Designing a minibinder for a DUF1425 domain-containing protein

A methionine in a target loop marks this site, with side chains from two helices of the starting binder gathered around it. The target is a DUF1425 domain-containing protein from a Phycisphaerae bacterium, and the binder is a 79-residue minibinder. All structures and binding effects here are computed, not measured.

Target sequence: MKTTLRTLLFVAAISLTACSNGVNPPKQPRADAYSPSQIHVDSEDLRRDTAVGIPVVTRDDSGNLVHVTLPIRSAINKELHIDYWVSFFDRNGQRLSKIQGQKTLLANTPDSIEFNSMSPRAADFQVDLRYSR

Starting binder: SRARQIRNMRRAIRQQPDDPKMRELFSKMEKILDILKNGPGKLTQKKIDELEKEMGQGLSDEQKMMAEDFFLFLRRVKQ

Co-folded model of the target and the binder:
């Protein structure tokens, strides 16, 4: 009795997945995937030394500010000190505001950089990373 | 929620580059956020209009654009 009911639901789920992405689908991201196009890393040394994830982007319901959490960690067994800048752009590509900050990445510790647009008109952003002096 | 959105705006203000020309403007913005945080009823539409007029005096073009965007945010979140 229980097996028959679960089998019916299982068949329906399989049918949906079997129809996906048959024609030249995108390749899965590699384990060491590049920074997304919005993330600019100043030097090859810093690019090698950091692992940057896909930004998690949300927008507030009423205030309409963009909130971004950028996953990042040291890719080496060493503490890193970085500077970062974020430029926000409106839907026409005009720069609205910049933010800046500093982040210390501990060795072998997952971390993130968190920032918000200051303008409700923000439509996109770019992050620039470099080693602190 | 309103509290999260106020926190997000305060974070954005505090992450601005340290520019002496902008410090007074940002300080005024944070004070207005404190009013909204402590009681949305204290920040009536009339009060927002008054604050915008006061803040708008003597601003550069860059400061005016930031002030306009700040008051757009306030009006959206005041609810």
């Amino acid at each position: 009795m229980k097996t028959t009911l679960r089998t019916l639901l299982f068949v329906a789920a399989i049918s949906l997945t079997a129809c996906s992405n048959g024609v030249n689908p995108p390749k899965q991201p590699r384990a060491d995937a590049y920074s997304p196009s919005q993330i600019h890393v100043d030097s090859e040394d810093l690019r090698r030394d950091t692992a940057v994830g896909i930004p998690v982007v949300t927008r507030d319901d009423s205030g309409n500010l963009v909130h971004v959490t950028l996953p990042i960690r040291s890719a080496i067994n060493k503490e890193l000190h970085i500077d970062y800048w974020v430029s926000f752009f409106d839907r026409n590509g005009q720069r609205l505001s910049k933010i800046q900050g500093q982040k210390t990445l501990l060795a072998n510790t997952p971390d993130s950089i968190e920032f918000n647009s200051m303008s409700p008109r923000a439509a996109d952003f770019q992050v620039d990373l470099r080693y602190s002096r | 929620s309103r509290a999260r959105q106020i926190r997000n705006m305060r974070r954005a203000i505090r992450q601005q580059p340290d520019d002496p020309k902008m410090r007074e403007l940002f300080s005024k913005m944070e004070k207005i956020l404190d009013i909204l945080k402590n009681g949305p009823g204290k920040l009536t539409q009339k009060k927002i209009d008054e604050l915008e007029k006061e803040m708008g005096q003597g601003l550069s073009d860059e400061q005016k654009m930031m002030a306009e965007d700040f008051f757009l945010f306030l009006r959206r979140v005041k609810q």

That methionine is the target's Met118. Each design edits the reference, meaning the best design so far, which is initially the starting binder.

1. Q: What verdict would you give Q15S/R76K for binding the target? A: Favourable; predicted binding goes up. In binder helix 1, Gln15 lies against target Ile99 and Phe115, whereas the shorter serine hydrogen-bonds to target Asn116. In helix 4, Lys76 loses most of arginine's contact with the target's Ser62 to Asn64. The binder shifts, and its Ala12 and Gln16 also gain hydrogen bonds to target Asn116, which may explain the improvement. Both edits are carried forward.

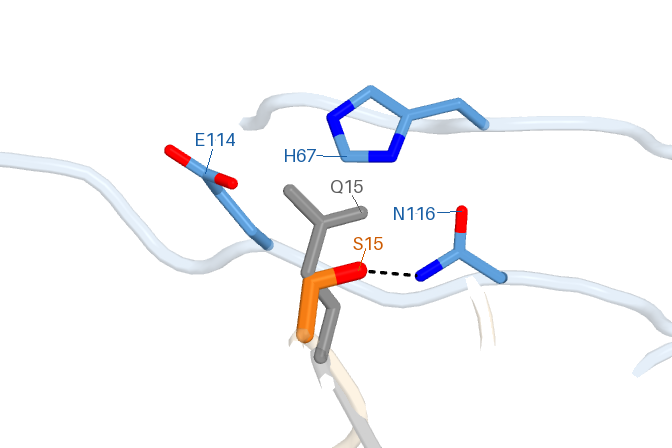
Q15S near target Glu114 and Asn116, with the old side chain gray, the new one orange and target residues blue. In every panel, a dashed line is a polar contact in that particular model; some don't hold up in repeat predictions, and the text doesn't count them.

2. Q: Is complex formation favoured or disfavoured by M9K/F73R? A: Strongly disfavoured, in the prediction. Binder Met9 and Phe73 both rest on target Leu65, and Met9 also meets target Met118. The variant cannot be placed reliably, but positive charges probably suit this nonpolar patch poorly. The reference stays.

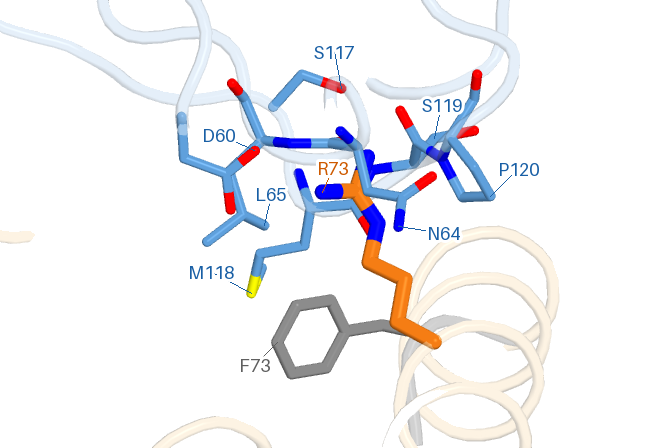
F73R overlaid on the reference pose, near target Leu65, Met118 and Pro120.

3. Q: Could you tell me whether P17A/D69K improves affinity? A: No, predicted affinity drops sharply, and no dependable complex emerges. The binder's loop residue Pro17 sits against target Tyr84, Ile99 and Phe115, while its Asp69 hydrogen-bonds to target Ser119 and forms a salt bridge with Arg121. Alanine offers less surface and lysine could repel that arginine, so either edit may be responsible.

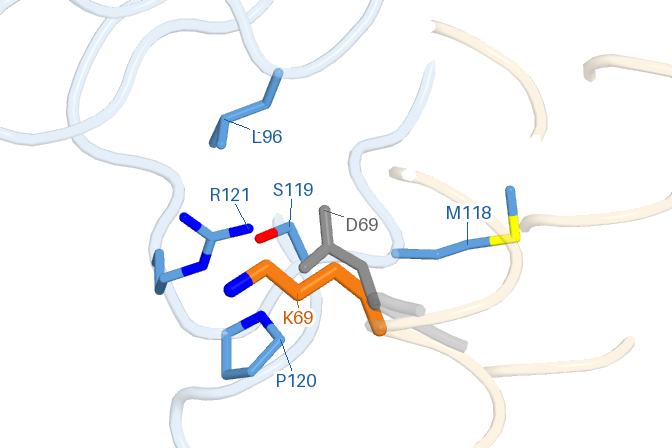
D69K overlaid on the reference pose, near target Ser119 and Arg121.

4. Q: What is your verdict on M66Y/D69L? A: Unfavourable; predicted binding falls steeply, leaving the binder's placement uncertain. Leucine cannot reproduce binder Asp69's polar bonds to target Ser119 and Arg121. A rigid tyrosine ring may also fit badly where binder Met66 meets target Ser97 and Ile99.

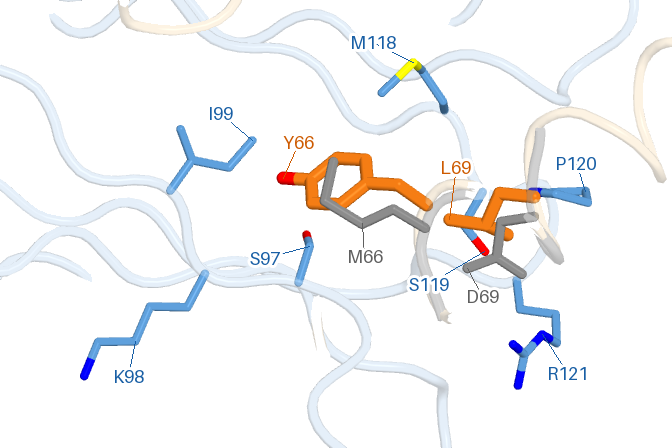
M66Y/D69L overlaid on the reference pose, near target Ser97, Ile99 and Arg121.

5. Q: Does M9S/F73M favour or disfavour complex formation? A: It is predicted to disfavour it heavily. No trustworthy arrangement is found, but shortening binder Met9 and removing the ring of binder Phe73 plausibly leaves target Leu65 and Met118 less well covered.

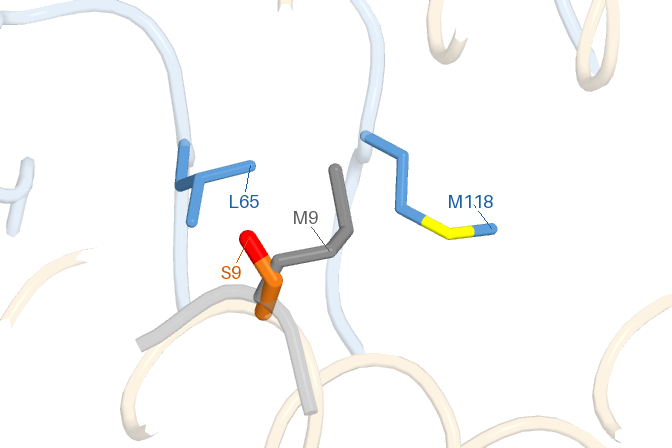
M9S overlaid on the reference pose, near target Leu65 and Met118.

6. Q: Would you say R4Q/P17Q improves affinity? A: No, computed affinity drops greatly. Binder residue 4 loses its salt bridge to target Asp61. Gln17 trades proline's nonpolar contacts for a backbone hydrogen bond with target Lys98 and contact with Gln100. The binder moves and loses hydrogen bonds to target Asn116, and its new contacts apparently fail to compensate.

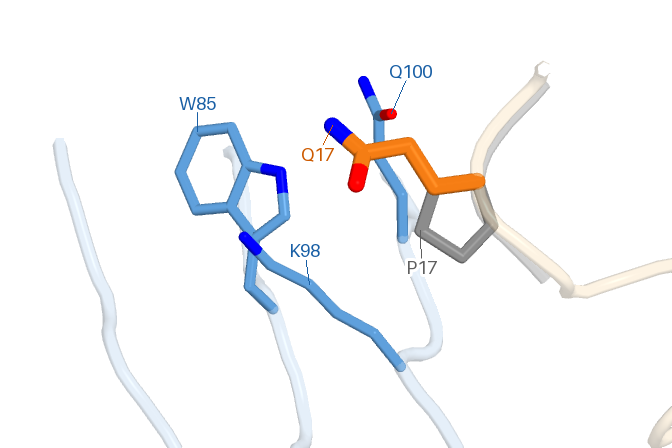
P17Q near target Lys98 and Gln100, with the old binder overlaid on the new pose.

7. Q: How would you judge M9W/D19T for binding? A: Unfavourable; modelled binding goes far down, with no reliable binding geometry. Tryptophan may be too bulky for binder Met9's place beside target Leu65 and Met118. Threonine may disturb the binder loop, where Asp19 touches target Ile99 and hydrogen-bonds to the Gln100 backbone.

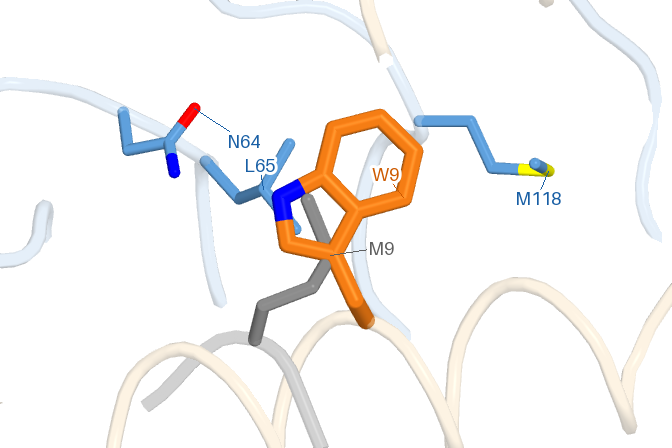
M9W near target Asn64, Leu65 and Met118.

8. Q: Is complex formation favoured or disfavoured by A12Q/E62D/D69E/F70H? A: Strongly disfavoured, as computed. Binder Ala12 sits against target Asn116, where glutamine may be crowded, and Glu69 keeps its charge but lengthens the side chain facing target Arg121. Binder Glu62 and Phe70 only graze the target. Without a credible structure for the variant, the cause remains open.

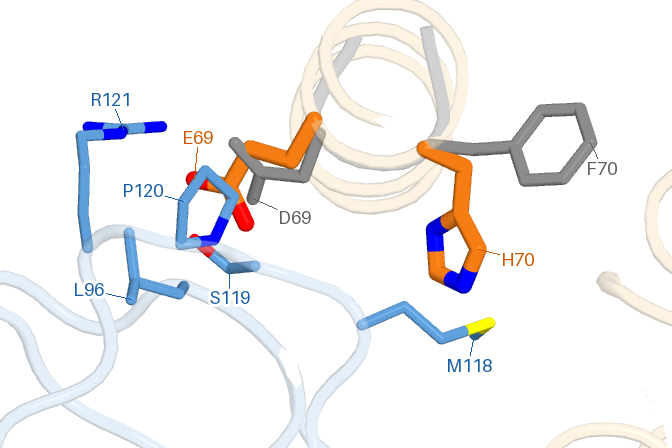
D69E/F70H overlaid on the reference pose, near target Met118, Ser119 and Arg121.

9. Q: Can you tell me whether A12Q/S15Q improves affinity? A: No, predicted affinity drops. Binder Gln12 reaches target Ile99, Asn116 and Met118, but Gln15 loses serine's hydrogen bond to Asn116. The binder shifts, and its Gln16 also leaves Asn116 while its Ile13 leaves Met118. More contact at one position can accompany losses nearby.

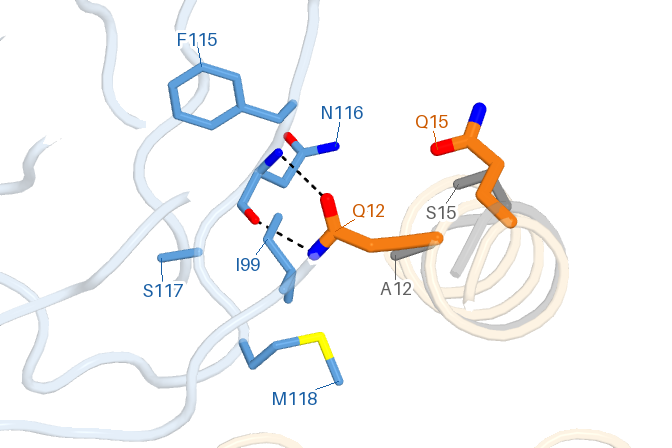
A12Q/S15Q near target Ile99, Asn116 and Met118, with the old binder overlaid on the new pose.

10. Q: What verdict would you give N8M/I32L/E62M/L72E? A: Favourable; predicted binding rises. Binder Met8 settles against target Asp60, and binder Met62 against target Arg95 and Ser97, where their predecessors made only glancing contacts. Glu72 gives up leucine's contact with target Pro120, and binder residue 32 has no lasting target contact before or after. The flexible methionines may supply useful packing, though no edit is isolated. All four enter the reference.

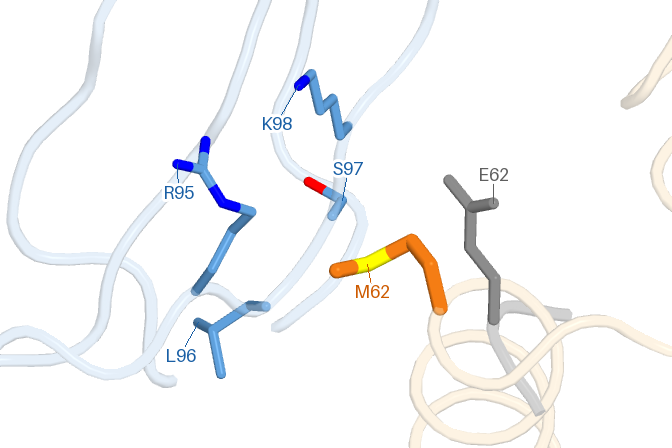
E62M beside target Arg95, Leu96, Ser97 and Lys98.

11. Q: Is the complex favoured or disfavoured by S15D/F26G? A: Heavily disfavoured, in the model. Glycine removes the ring that binder Phe26 lays on target Ile99 and Met118, and may loosen helix 2. The binder shifts, with Asp15 reaching target Ile99 and Gln100 while binder Gln16 loses its hydrogen bond to target Asn116. Lost nonpolar cover is a plausible cause.

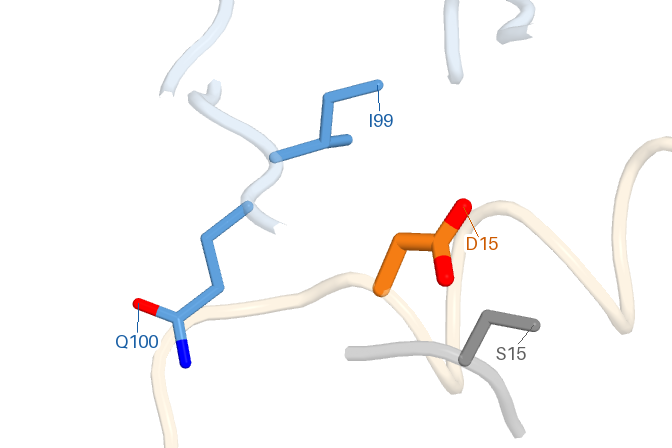
S15D near target Ile99 and Gln100, with the old binder overlaid on the new pose.

12. Q: Could you say whether M65I/D69E improves affinity? A: Yes, predicted affinity improves. Binder Ile65 retains methionine's contact with target Leu96. Binder Glu69 preserves the bonds to target Ser119 and Arg121 and also reaches Leu96, so its extra length may help. This suggests that D69E alone does not explain design 8. Both edits are carried forward.

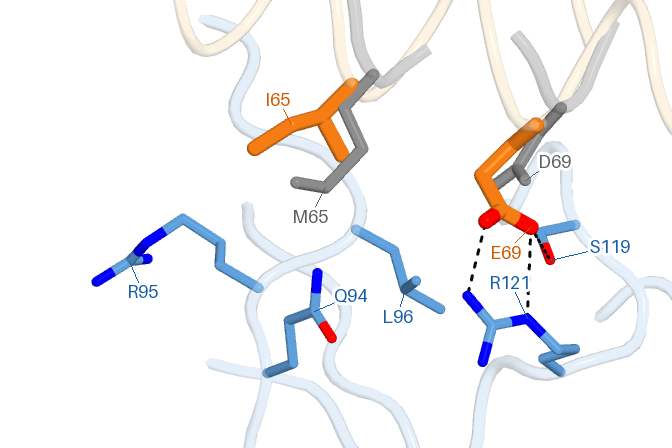
M65I/D69E near target Leu96, Ser119 and Arg121.

13. Q: What is your verdict on F26M/I65V? A: Unfavourable; expected binding falls a long way, and the binder has no convincing placement. Both edits stay nonpolar, yet one removes the ring against target Ile99 and Met118 and the other shortens the reach to target Leu96. Shape probably matters alongside hydrophobicity.

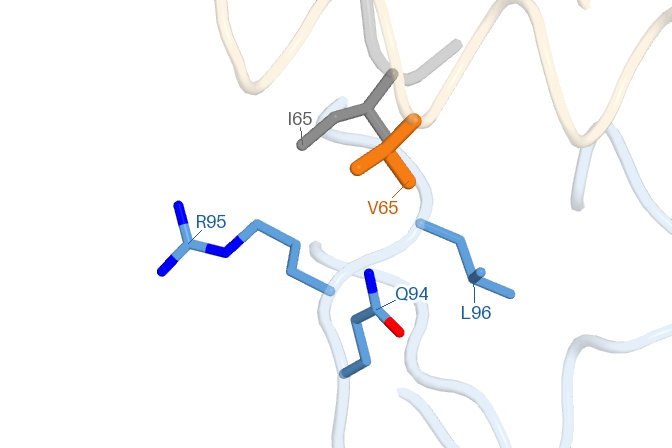
I65V near target Gln94, Arg95 and Leu96.

14. Q: Does A12M/D18N favour or disfavour complex formation? A: It strongly disfavours it, by prediction, and the complex is poorly defined. Binder Asp18 only brushes target Gln100, whereas binder Ala12 lies against target Asn116. Crowding at position 12 would fit designs 8 and 9 too, although that position is never edited alone.

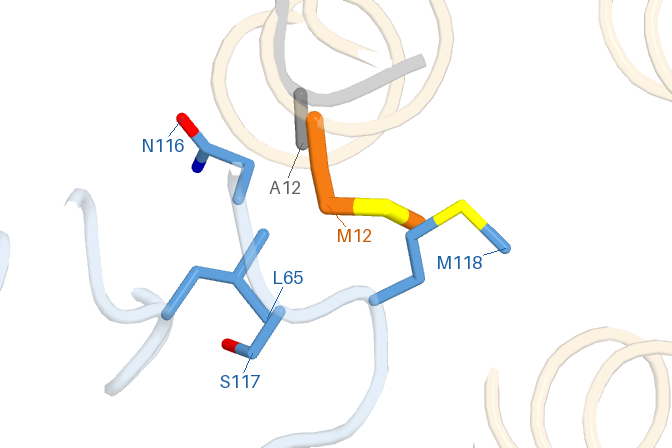
A12M overlaid on the reference pose, near target Leu65, Asn116 and Met118.

15. Q: Would you tell me whether S15D/D19L/F26I/M66F improves affinity? A: No, modelled affinity drops severely. Binder Asp19, Phe26 and Met66 all touch target Ile99, so these edits may disrupt its surroundings from several sides. No reliable structure shows which change matters most.

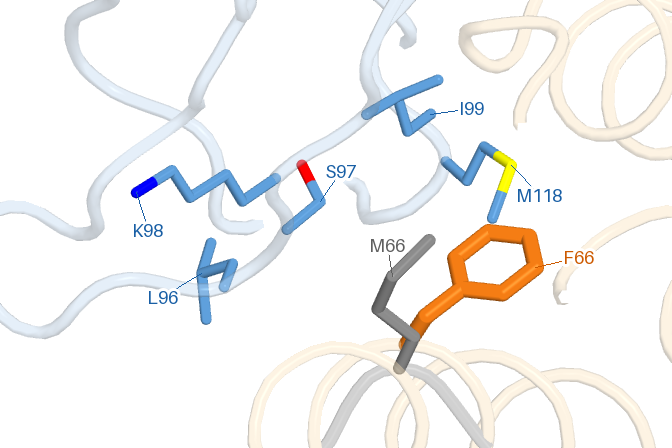
M66F overlaid on the reference pose, near target Ser97, Ile99 and Met118.

16. Q: How would you judge D18M/F26Y for binding? A: Unfavourable; predicted binding declines sharply, with no settled geometry. Tyrosine adds a hydroxyl where binder Phe26 meets the nonpolar target residues Ile99 and Met118, possibly burying it without a partner. Replacing the binder loop's charged Asp18 may also contribute.

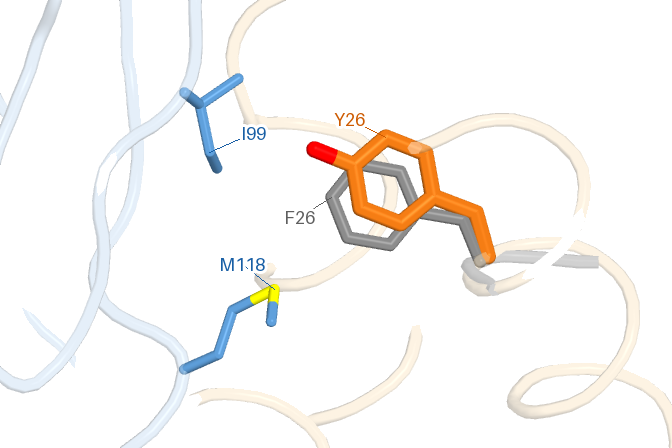
F26Y overlaid on the reference pose, near target Ile99 and Met118.

Design 12 is the best overall, carrying N8M/Q15S/I32L/E62M/M65I/D69E/L72E/R76K. It is predicted to bind far better than the starting binder, and its interface is modelled with confidence.

Final binder: SRARQIRMMRRAIRSQPDDPKMRELFSKMEKLLDILKNGPGKLTQKKIDELEKEMGQGLSDMQKIMAEEFFEFLRKVKQ

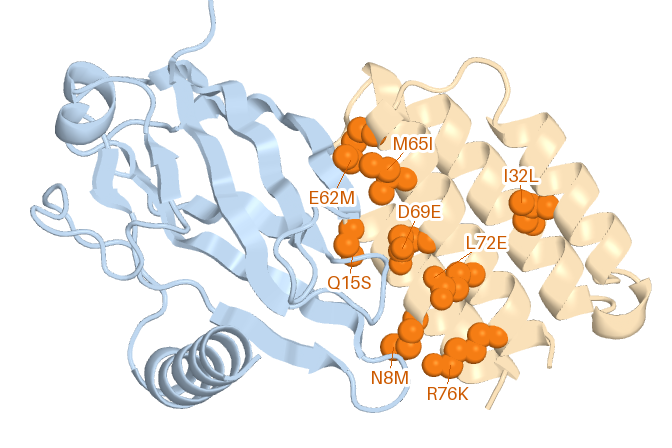
The whole final complex, with the target pale blue, the binder pale orange and side chains that differ from the start as orange spheres.

The predictions favour well-fitted nonpolar cover for target Met118 and Ile99, supplied by binder Met9, Pro17, Phe26, Met29 and Met66. They also favour small residues at binder positions 12 and 15, with Gln16 hydrogen-bonding to the backbone of target Asn116. In binder helix 4, the preferred arrangement has Met62 and Ile65 beside target Leu96, and an acidic residue at 69 facing target Ser119 and Arg121. Binder Arg4 and Asp19 add polar links to target Asp61 and Gln100, respectively.

Because every design combines edits, these preferences are inferences. Within that limit, the predictions favour avoiding charge or large size changes at binder position 9, bulk at 12, replacement of Pro17, Phe26 or Phe73, aromatic rings at 66, and loss of the negative charge at 69.